# Nanobody recognition of an FCD domain-containing protein from Nocardia

Target, the FCD domain-containing protein: MTWTELHQRTDIVHTVLARAQVDPNDPGLFAGLPDLDRLFGGVDGLLRALANRWDNHLRVKVEQAEFDGKTLVEAYLELAAEQPALRALLDAHTAIGQTTRDRALAR

Starting nanobody (the binder; both chains are numbered sequentially): QVQLVESGGGLVQPGGRLRLSCAASGFTSNIYVMQWYRQSPGTERELVAAIEIDAGDTDYGDSVKGRFTISRDNAKTTVYLEMNSLKPEDTATYYCSAYYRKKDYWGRGTQVTVSS

Folding the sequences together gives this model.
Amino acid sequence: MTWTELHQRTDIVHTVLARAQVDPNDPGLFAGLPDLDRLFGGVDGLLRALANRWDNHLRVKVEQAEFDGKTLVEAYLELAAEQPALRALLDAHTAIGQTTRDRALAR
Amino acid sequence: QVQLVESGGGLVQPGGRLRLSCAASGFTSNIYVMQWYRQSPGTERELVAAIEIDAGDTDYGDSVKGRFTISRDNAKTTVYLEMNSLKPEDTATYYCSAYYRKKDYWGRGTQVTVSS
């Protein structure tokens, strides 16, 4: 991935997270994102990239929770409190996001 | 206030190794790109390496691929540049830079000198 693409991708991610912080169900949440198809493979690709960011963060939280004697649910809730816009975006727009939440909180 | 503080520069012989560090503070989000640039007198600044702090995606200048590695710590507050197989051509002032919300931030630089 090139330097220019790294910059362009961070601008897109900042924009959608800022929009999701205001309203994760905004009908314009994914509108006007320059080069979205090339940089992420469209909205579906962007959503997968955001889900991967969440999964990486959660993996780190779970590893720390094991040392701290915390449960998976506690790690999930801490991360959700730290990154509410990302969680809300994933909950609203992906079946994968909803499934991941259901696994962490249920059973 | 955004602050970027480089350290780790110095004098090293050809074939040697150095590790540069950049401590970053004042960002309210991990969604940014941290970069190393270098500049020799009379030349333009050259991109050396870049890392997107949150996702960890990287890019390297052609002249350093395979020799330099950019990384970050677990807390994502310090970025490193591991420089191996150093050559006299790597002699430059190395600058830490951040791209955050369409703005560039710069450190003061650290000198790397590769000489016999």

All structures and outcomes described here were computed, and none has been tested by experiment.

## CDR3 and CDR1

The first trial changed the binder's tyrosine 99 to proline and tyrosine 100 to phenylalanine, both in CDR3. Predicted binding was far weaker than for the starting template. Tyr99 had packed against the target's His7 and Asp11 and hydrogen-bonded to Asp11, while Tyr100 only grazed its His14. The variant could not be placed with confidence. Proline cannot donate that hydrogen bond and constrains the backbone, making it the likelier, though unproven, cause.

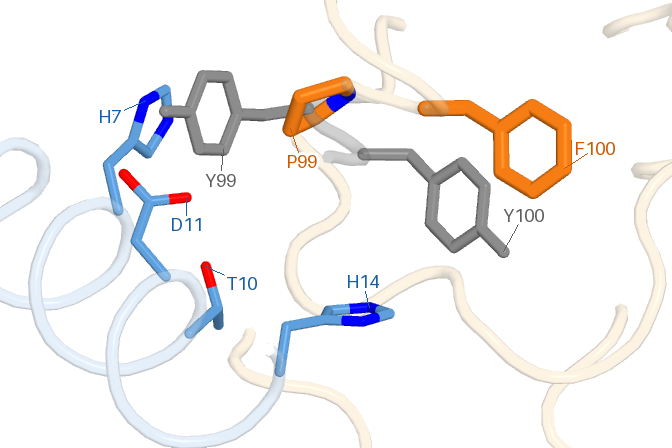
Tyrosine 99 to proline and tyrosine 100 to phenylalanine, overlaid on the earlier pose near target His7, Asp11 and His14, with old side chains gray, new ones orange and target residues blue. In every panel, a dashed line is a polar contact in that particular model; the text counts only contacts that most of the models share.

The second trial combined asparagine 30 to aspartate in CDR1 with arginine 101 to leucine in CDR3, and predicted binding improved. Asn30 had no stable partner, whereas Asp30 hydrogen-bonded to the target's His57. Leu101 lay against the target's His14, as arginine had. A new polar contact and the removal of a positive charge beside histidine could each have helped. Both substitutions entered the template.

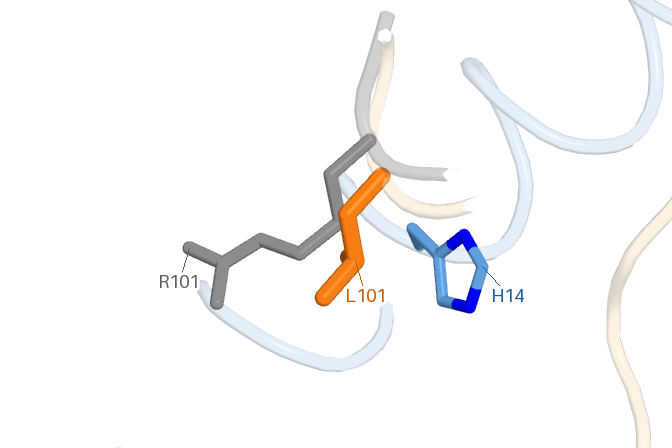
Arginine 101 to leucine beside target His14.

Once serine 29 was changed to aspartate and tyrosine 32 to glutamine, the modelled interaction was severely undermined. These CDR1 residues had only brushed the target, Ser29 at His14 and Tyr32 at Thr10. Such marginal contacts did not explain why the variant lacked a reliable pose, and this trial alone could not assign the cause.

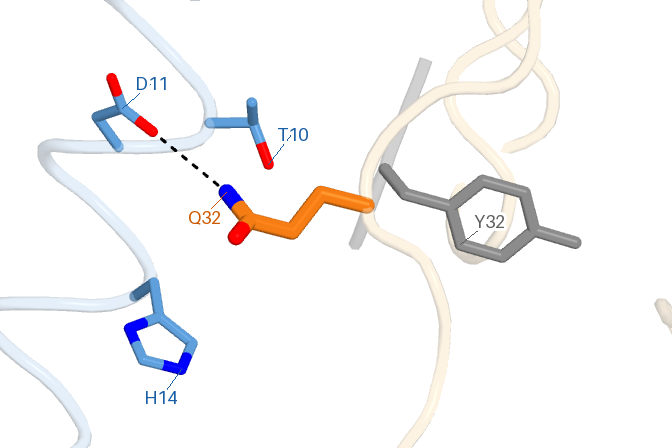
Tyrosine 32 to glutamine near target Thr10, Asp11 and His14.

## CDR2 beside the target's Arg53 and Thr10

The aspartate 54 to serine variant was predicted to bind much less tightly than the template. Asp54 had packed against the target's Arg53, formed a salt bridge with it and hydrogen-bonded to the target's His57. Serine kept the packing and made a backbone hydrogen bond to the target's Asn56, but lost both original polar links. A small neutral side chain apparently could not replace a carboxylate serving two partners.

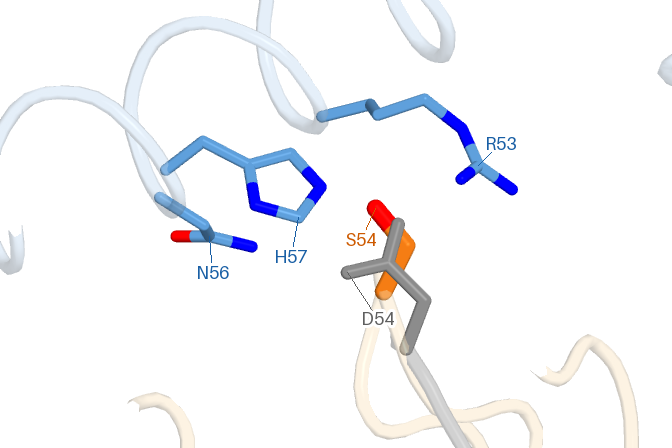
Aspartate 54 to serine near target Arg53, Asn56 and His57.

For glutamate 52 to proline, the computed outcome was a large loss of affinity. Glu52 had rested on the target's Thr10, and without it no dependable pose emerged. Proline removed both a negative charge and a backbone amide hydrogen, so it may have distorted CDR2 as well as removing a contact.

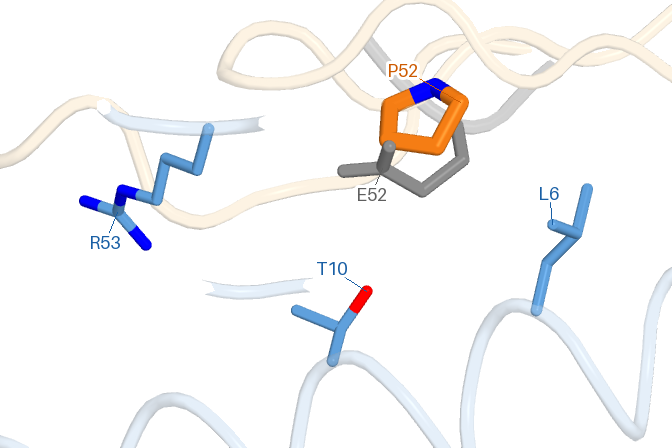
Glutamate 52 to proline near target Leu6, Thr10 and Arg53.

## The loops around the target's His14

With tyrosine 32 changed to glutamate, predicted binding strength was far below the template's. As with glutamine here, the variant had no trustworthy pose. Since Tyr32 scarcely reached the target's Thr10, direct contacts offered little explanation. The ring may instead have supported the shape of the binder's loops.

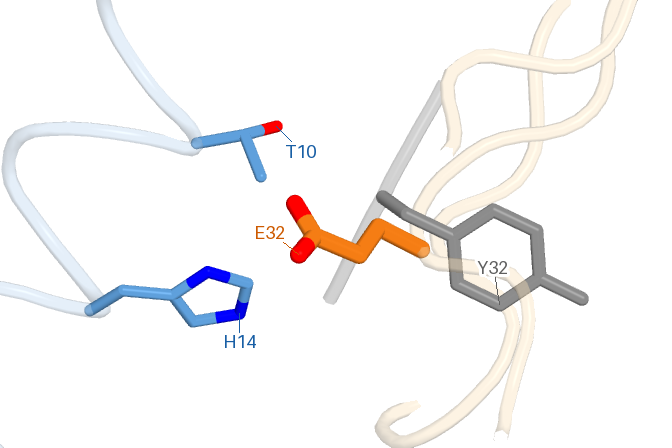
Tyrosine 32 to glutamate near target Thr10 and His14.

The next trial returned aspartate 30 to asparagine and changed leucine 101 to proline, and predicted binding deteriorated. The hydrogen bond from position 30 to the target's His57 disappeared. Pro101 touched the target's Thr10 as well as His14, but the binder's Ile31 and Glu52 lost their packing on Thr10, and Asp54 its packing on the target's Arg53. The result was consistent with a useful Asp30, although proline may have shared the blame.

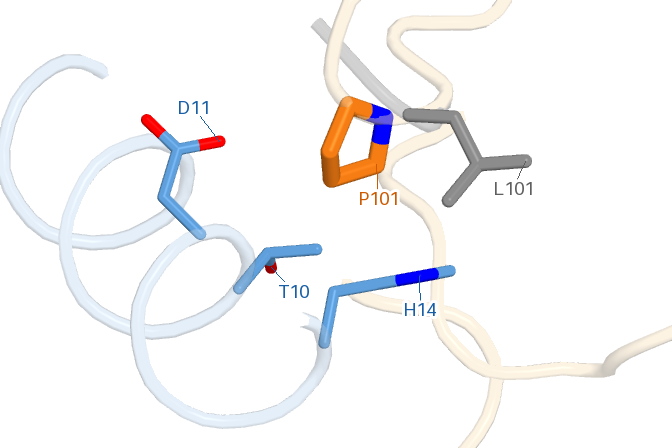
Leucine 101 to proline near target Thr10, Asp11 and His14.

When serine 29 to aspartate was made alone, the modelled interaction was strengthened. Where serine had hardly met the target's His14, aspartate packed against it and formed a hydrogen bond. A carboxylate is a good acceptor for an imidazole NH, which plausibly accounted for the gain. Asp29 joined the template, and its effect here pointed to Gln32 as the liability in the third trial.

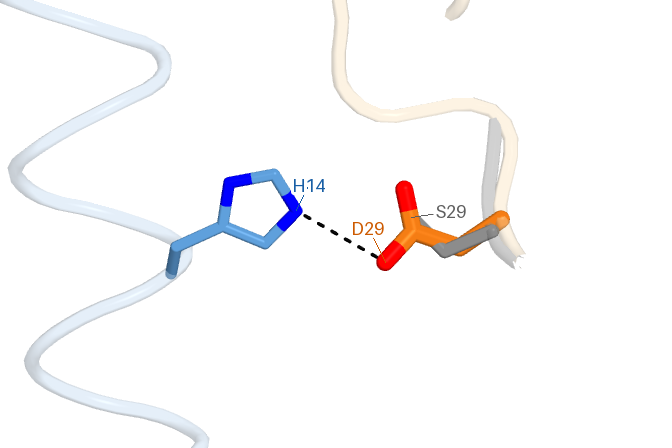
Serine 29 to aspartate beside target His14.

## CDR3 along the target's His7, Asp11 and His14

The tyrosine 99 to methionine variant was expected to bind far less tightly than the template. Methionine still lay against the target's His7, but neither packed on nor hydrogen-bonded to its Asp11. The binder's Lys102 also lost contact with Asp11, and Asp29 no longer packed on the target's His14. Hydrophobic bulk alone seemed insufficient at this position.

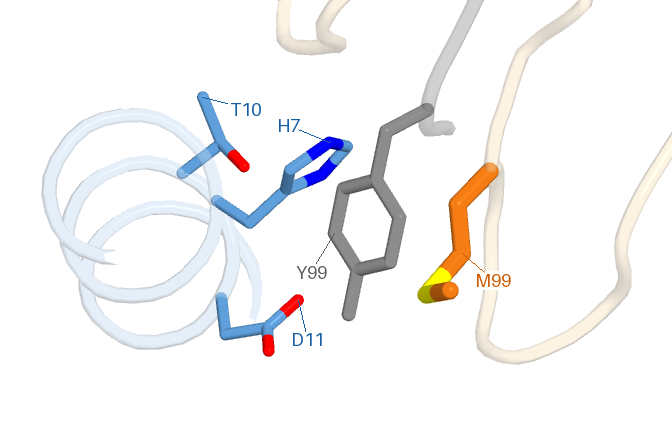
Tyrosine 99 to methionine near target His7, Thr10 and Asp11.

For tyrosine 99 to lysine, the prediction was a steep loss of affinity. Lysine could in principle have paired with the target's Asp11, yet no confident placement was found. The site appeared to need more than complementary charge, probably a rigid ring that could pack on the target's His7 while holding a hydroxyl toward Asp11.

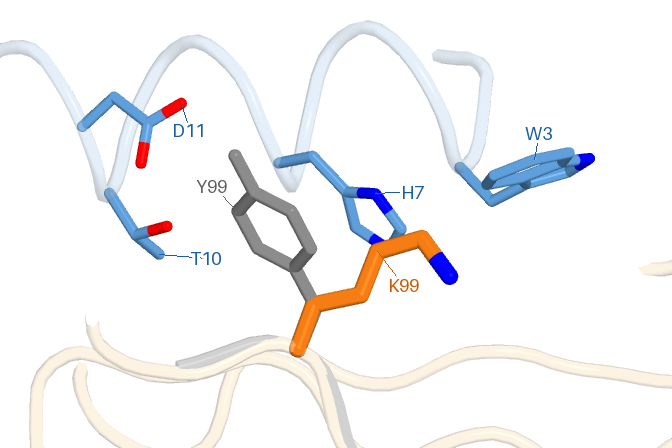
Tyrosine 99 to lysine, overlaid on the earlier pose near target Trp3, His7, Thr10 and Asp11.

After tyrosine 100 was changed to isoleucine, computed binding strength was much lower. In this template Tyr100 packed against the target's His14, whereas the shorter, branched isoleucine made no lasting contact. The binder's Glu52 also lost a salt bridge it had by then formed with the target's Arg9. The binder's Gln35 and Tyr37 gained hydrogen bonds to the target's Trp3, but these did not compensate.

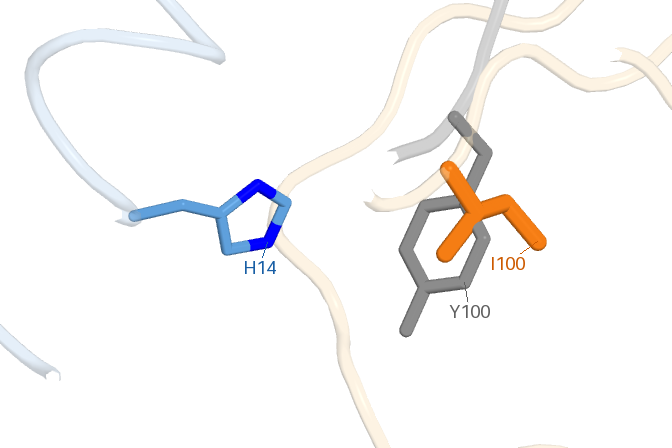
Tyrosine 100 to isoleucine beside target His14.

## CDR2 and CDR1 near the target's Leu6, His14 and Arg53

With isoleucine 51 changed to valine in CDR2, predicted binding held about steady. Ile51 had only skimmed the target's Leu6, and valine made no persistent contact. Removing one carbon from so peripheral a side chain seemed to matter little, and the template kept isoleucine.

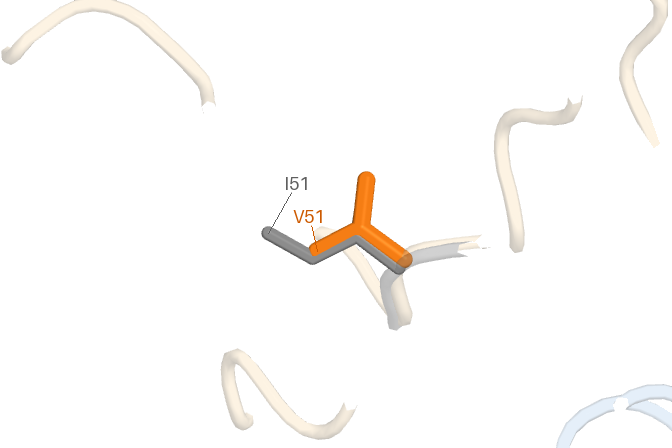
Isoleucine 51 to valine, with no target residue close enough to be drawn.

Changing aspartate 29 to histidine greatly weakened the modelled interaction. The hydrogen bond and packing with the target's His14 dwindled to a glancing touch. The binder's Tyr100 also left His14, and its Glu52 and Asp57 lost their salt bridges to the target's Arg9. Together with the earlier serine, this suggested that position 29 benefited from a compact, charged acceptor.

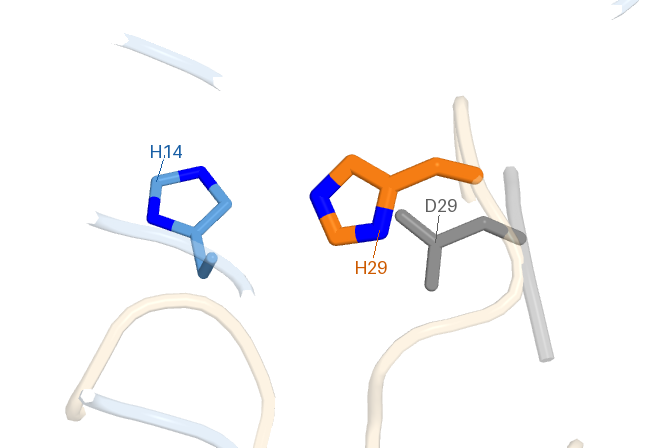
Aspartate 29 to histidine beside target His14.

The aspartate 54 to leucine variant was predicted to bind much more weakly than the template. Leucine, similar in shape but nonpolar, preserved the packing on the target's Arg53 while giving up the salt bridge and the hydrogen bond to the target's His57. As with serine, contact with the arginine seemed worth little without the carboxylate.

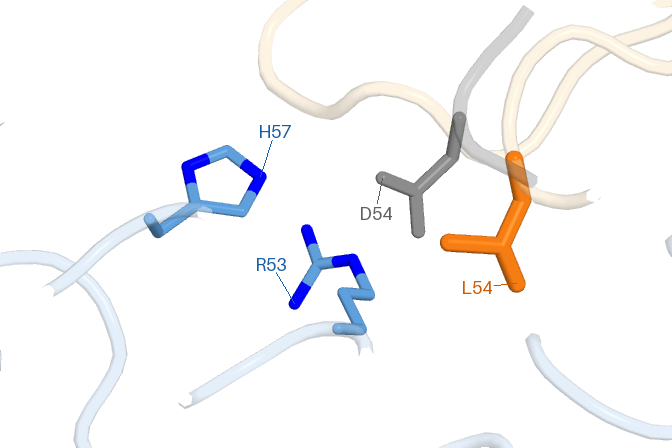
Aspartate 54 to leucine near target Arg53 and His57.

## The three loops between the target's His7 and His57

For tyrosine 32 to arginine with leucine 101 to proline, the predicted outcome was a loss of affinity. Arg32 remained at the fringe of the target's Thr10, and Pro101 extended its contacts beyond His14 to the target's Thr10 and Asp11. However, the binder's Asp29 lost its hold on His14, and Asp30 lost a salt bridge to the target's Arg53, which Glu52 now engaged. CDR1 may have shifted, though neither substitution could be singled out.

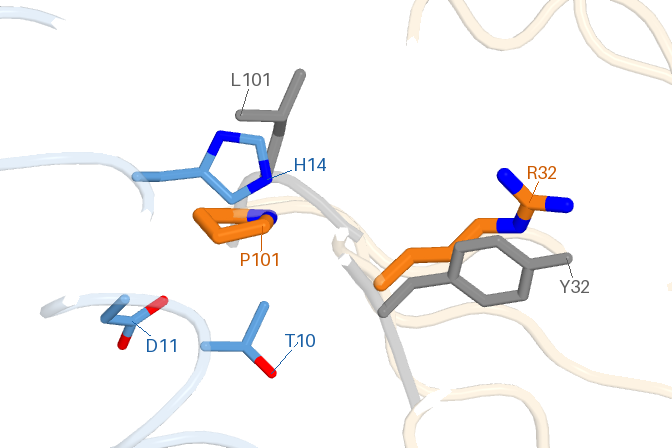
Leucine 101 to proline and tyrosine 32 to arginine near target Thr10, Asp11 and His14.

With aspartate 54 changed to glutamine and tyrosine 99 to asparagine, predicted binding strength fell far below the template's. Gln54 packed on the target's Arg53 and His57 without the former salt bridge or hydrogen bond. Asn99 packed on and hydrogen-bonded to the target's His7 but no longer reached its Asp11. Each neutral amide thus forfeited a link to a charged partner, and either could have been costly.

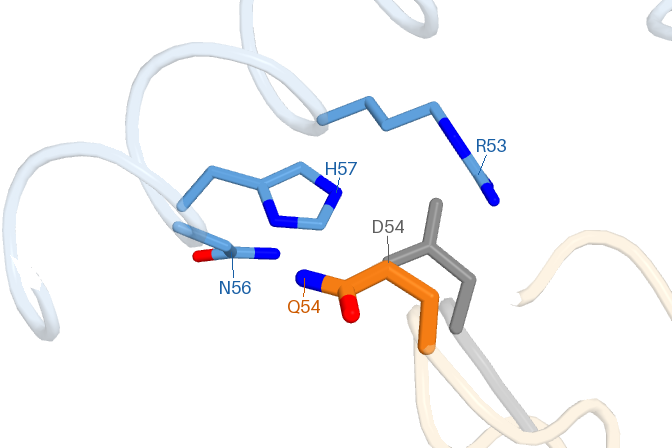
Aspartate 54 to glutamine near target Arg53, Asn56 and His57.

When isoleucine 31 to serine in CDR1 accompanied tyrosine 99 to methionine, predicted binding deteriorated sharply. Ile31 had nestled among the target's Thr10, Val13, His14 and Arg53, a surface serine would be too small to fill. The variant had no credible pose. Met99 alone had been very damaging but had retained one, hinting that Ser31 added to the harm.

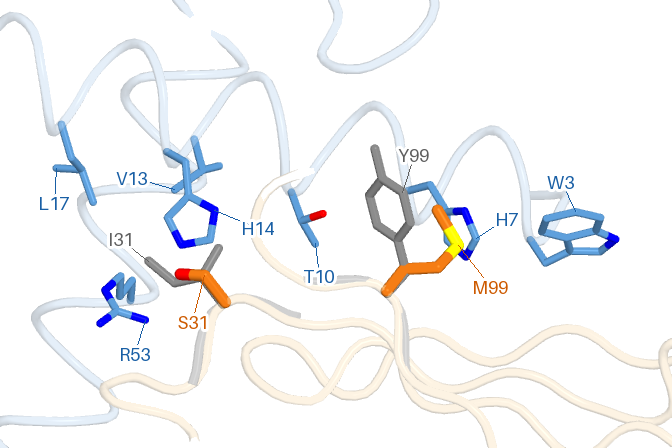
Isoleucine 31 to serine and tyrosine 99 to methionine, overlaid on the earlier pose near target His7, Thr10, Val13, His14 and Arg53.

Once isoleucine 31 to serine was combined with aspartate 54 to tyrosine, the computed interaction was heavily undermined. Ser31 still touched the target's Val13 and His14 and formed hydrogen bonds with Arg53 and, through the backbone, His14, but it lost the packing on Thr10 and Arg53. Tyr54 lay against the target's Arg53 and His57 without aspartate's polar links. Earlier results at position 54 suggested that this alone could explain the decline, leaving serine's share uncertain.

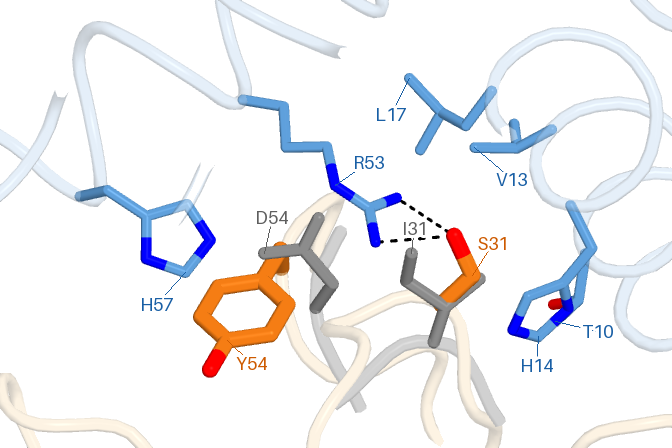
Isoleucine 31 to serine and aspartate 54 to tyrosine near target Thr10, Val13, His14, Arg53 and His57.

## What the target wants from a binder

The best design carried serine 29 to aspartate, asparagine 30 to aspartate and arginine 101 to leucine. It had a confidently modelled interface and was predicted to bind far better than the starting nanobody.

Final sequence: QVQLVESGGGLVQPGGRLRLSCAASGFTDDIYVMQWYRQSPGTERELVAAIEIDAGDTDYGDSVKGRFTISRDNAKTTVYLEMNSLKPEDTATYYCSAYYLKKDYWGRGTQVTVSS

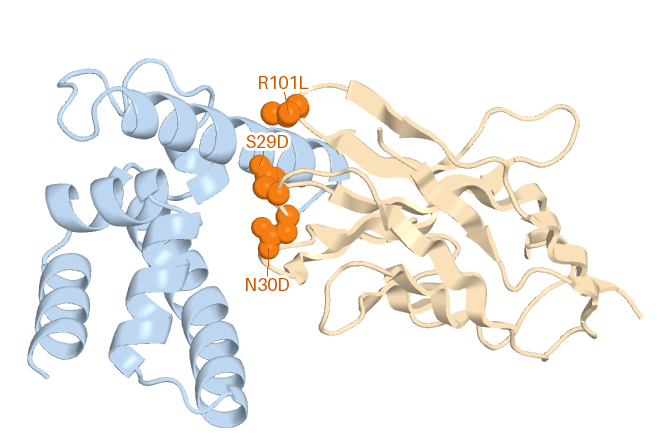
The whole final complex, with the target pale blue, the binder pale orange and side chains that differ from the start as orange spheres.

The predictions favored short acidic side chains facing the target's histidines and Arg53: binder Asp29 at His14, and binder Asp30 and Asp54 at Arg53 and His57. The binder's Glu52 and Asp57 extended this acidic face to the target's Arg9. Tyrosine was favored at position 99, spanning the target's His7 and Asp11, and at position 100, against its His14. The binder's Ile31 and Leu101 supplied nonpolar packing around His14, although neither was tested alone. Its Leu47 and Asp59, never varied, met the target's Trp3.

The predictions disfavored neutral replacements for Asp54, histidine at 29, proline at 52 and every tested replacement of Tyr99. Variants with proline at 101 or serine at 31 also fared worse, though always alongside another substitution. Even Tyr32, with almost no target contact, appeared best retained. Extra packing on the target's Trp3 or His57 never made up for lost polar links to its Asp11, His14 or Arg53.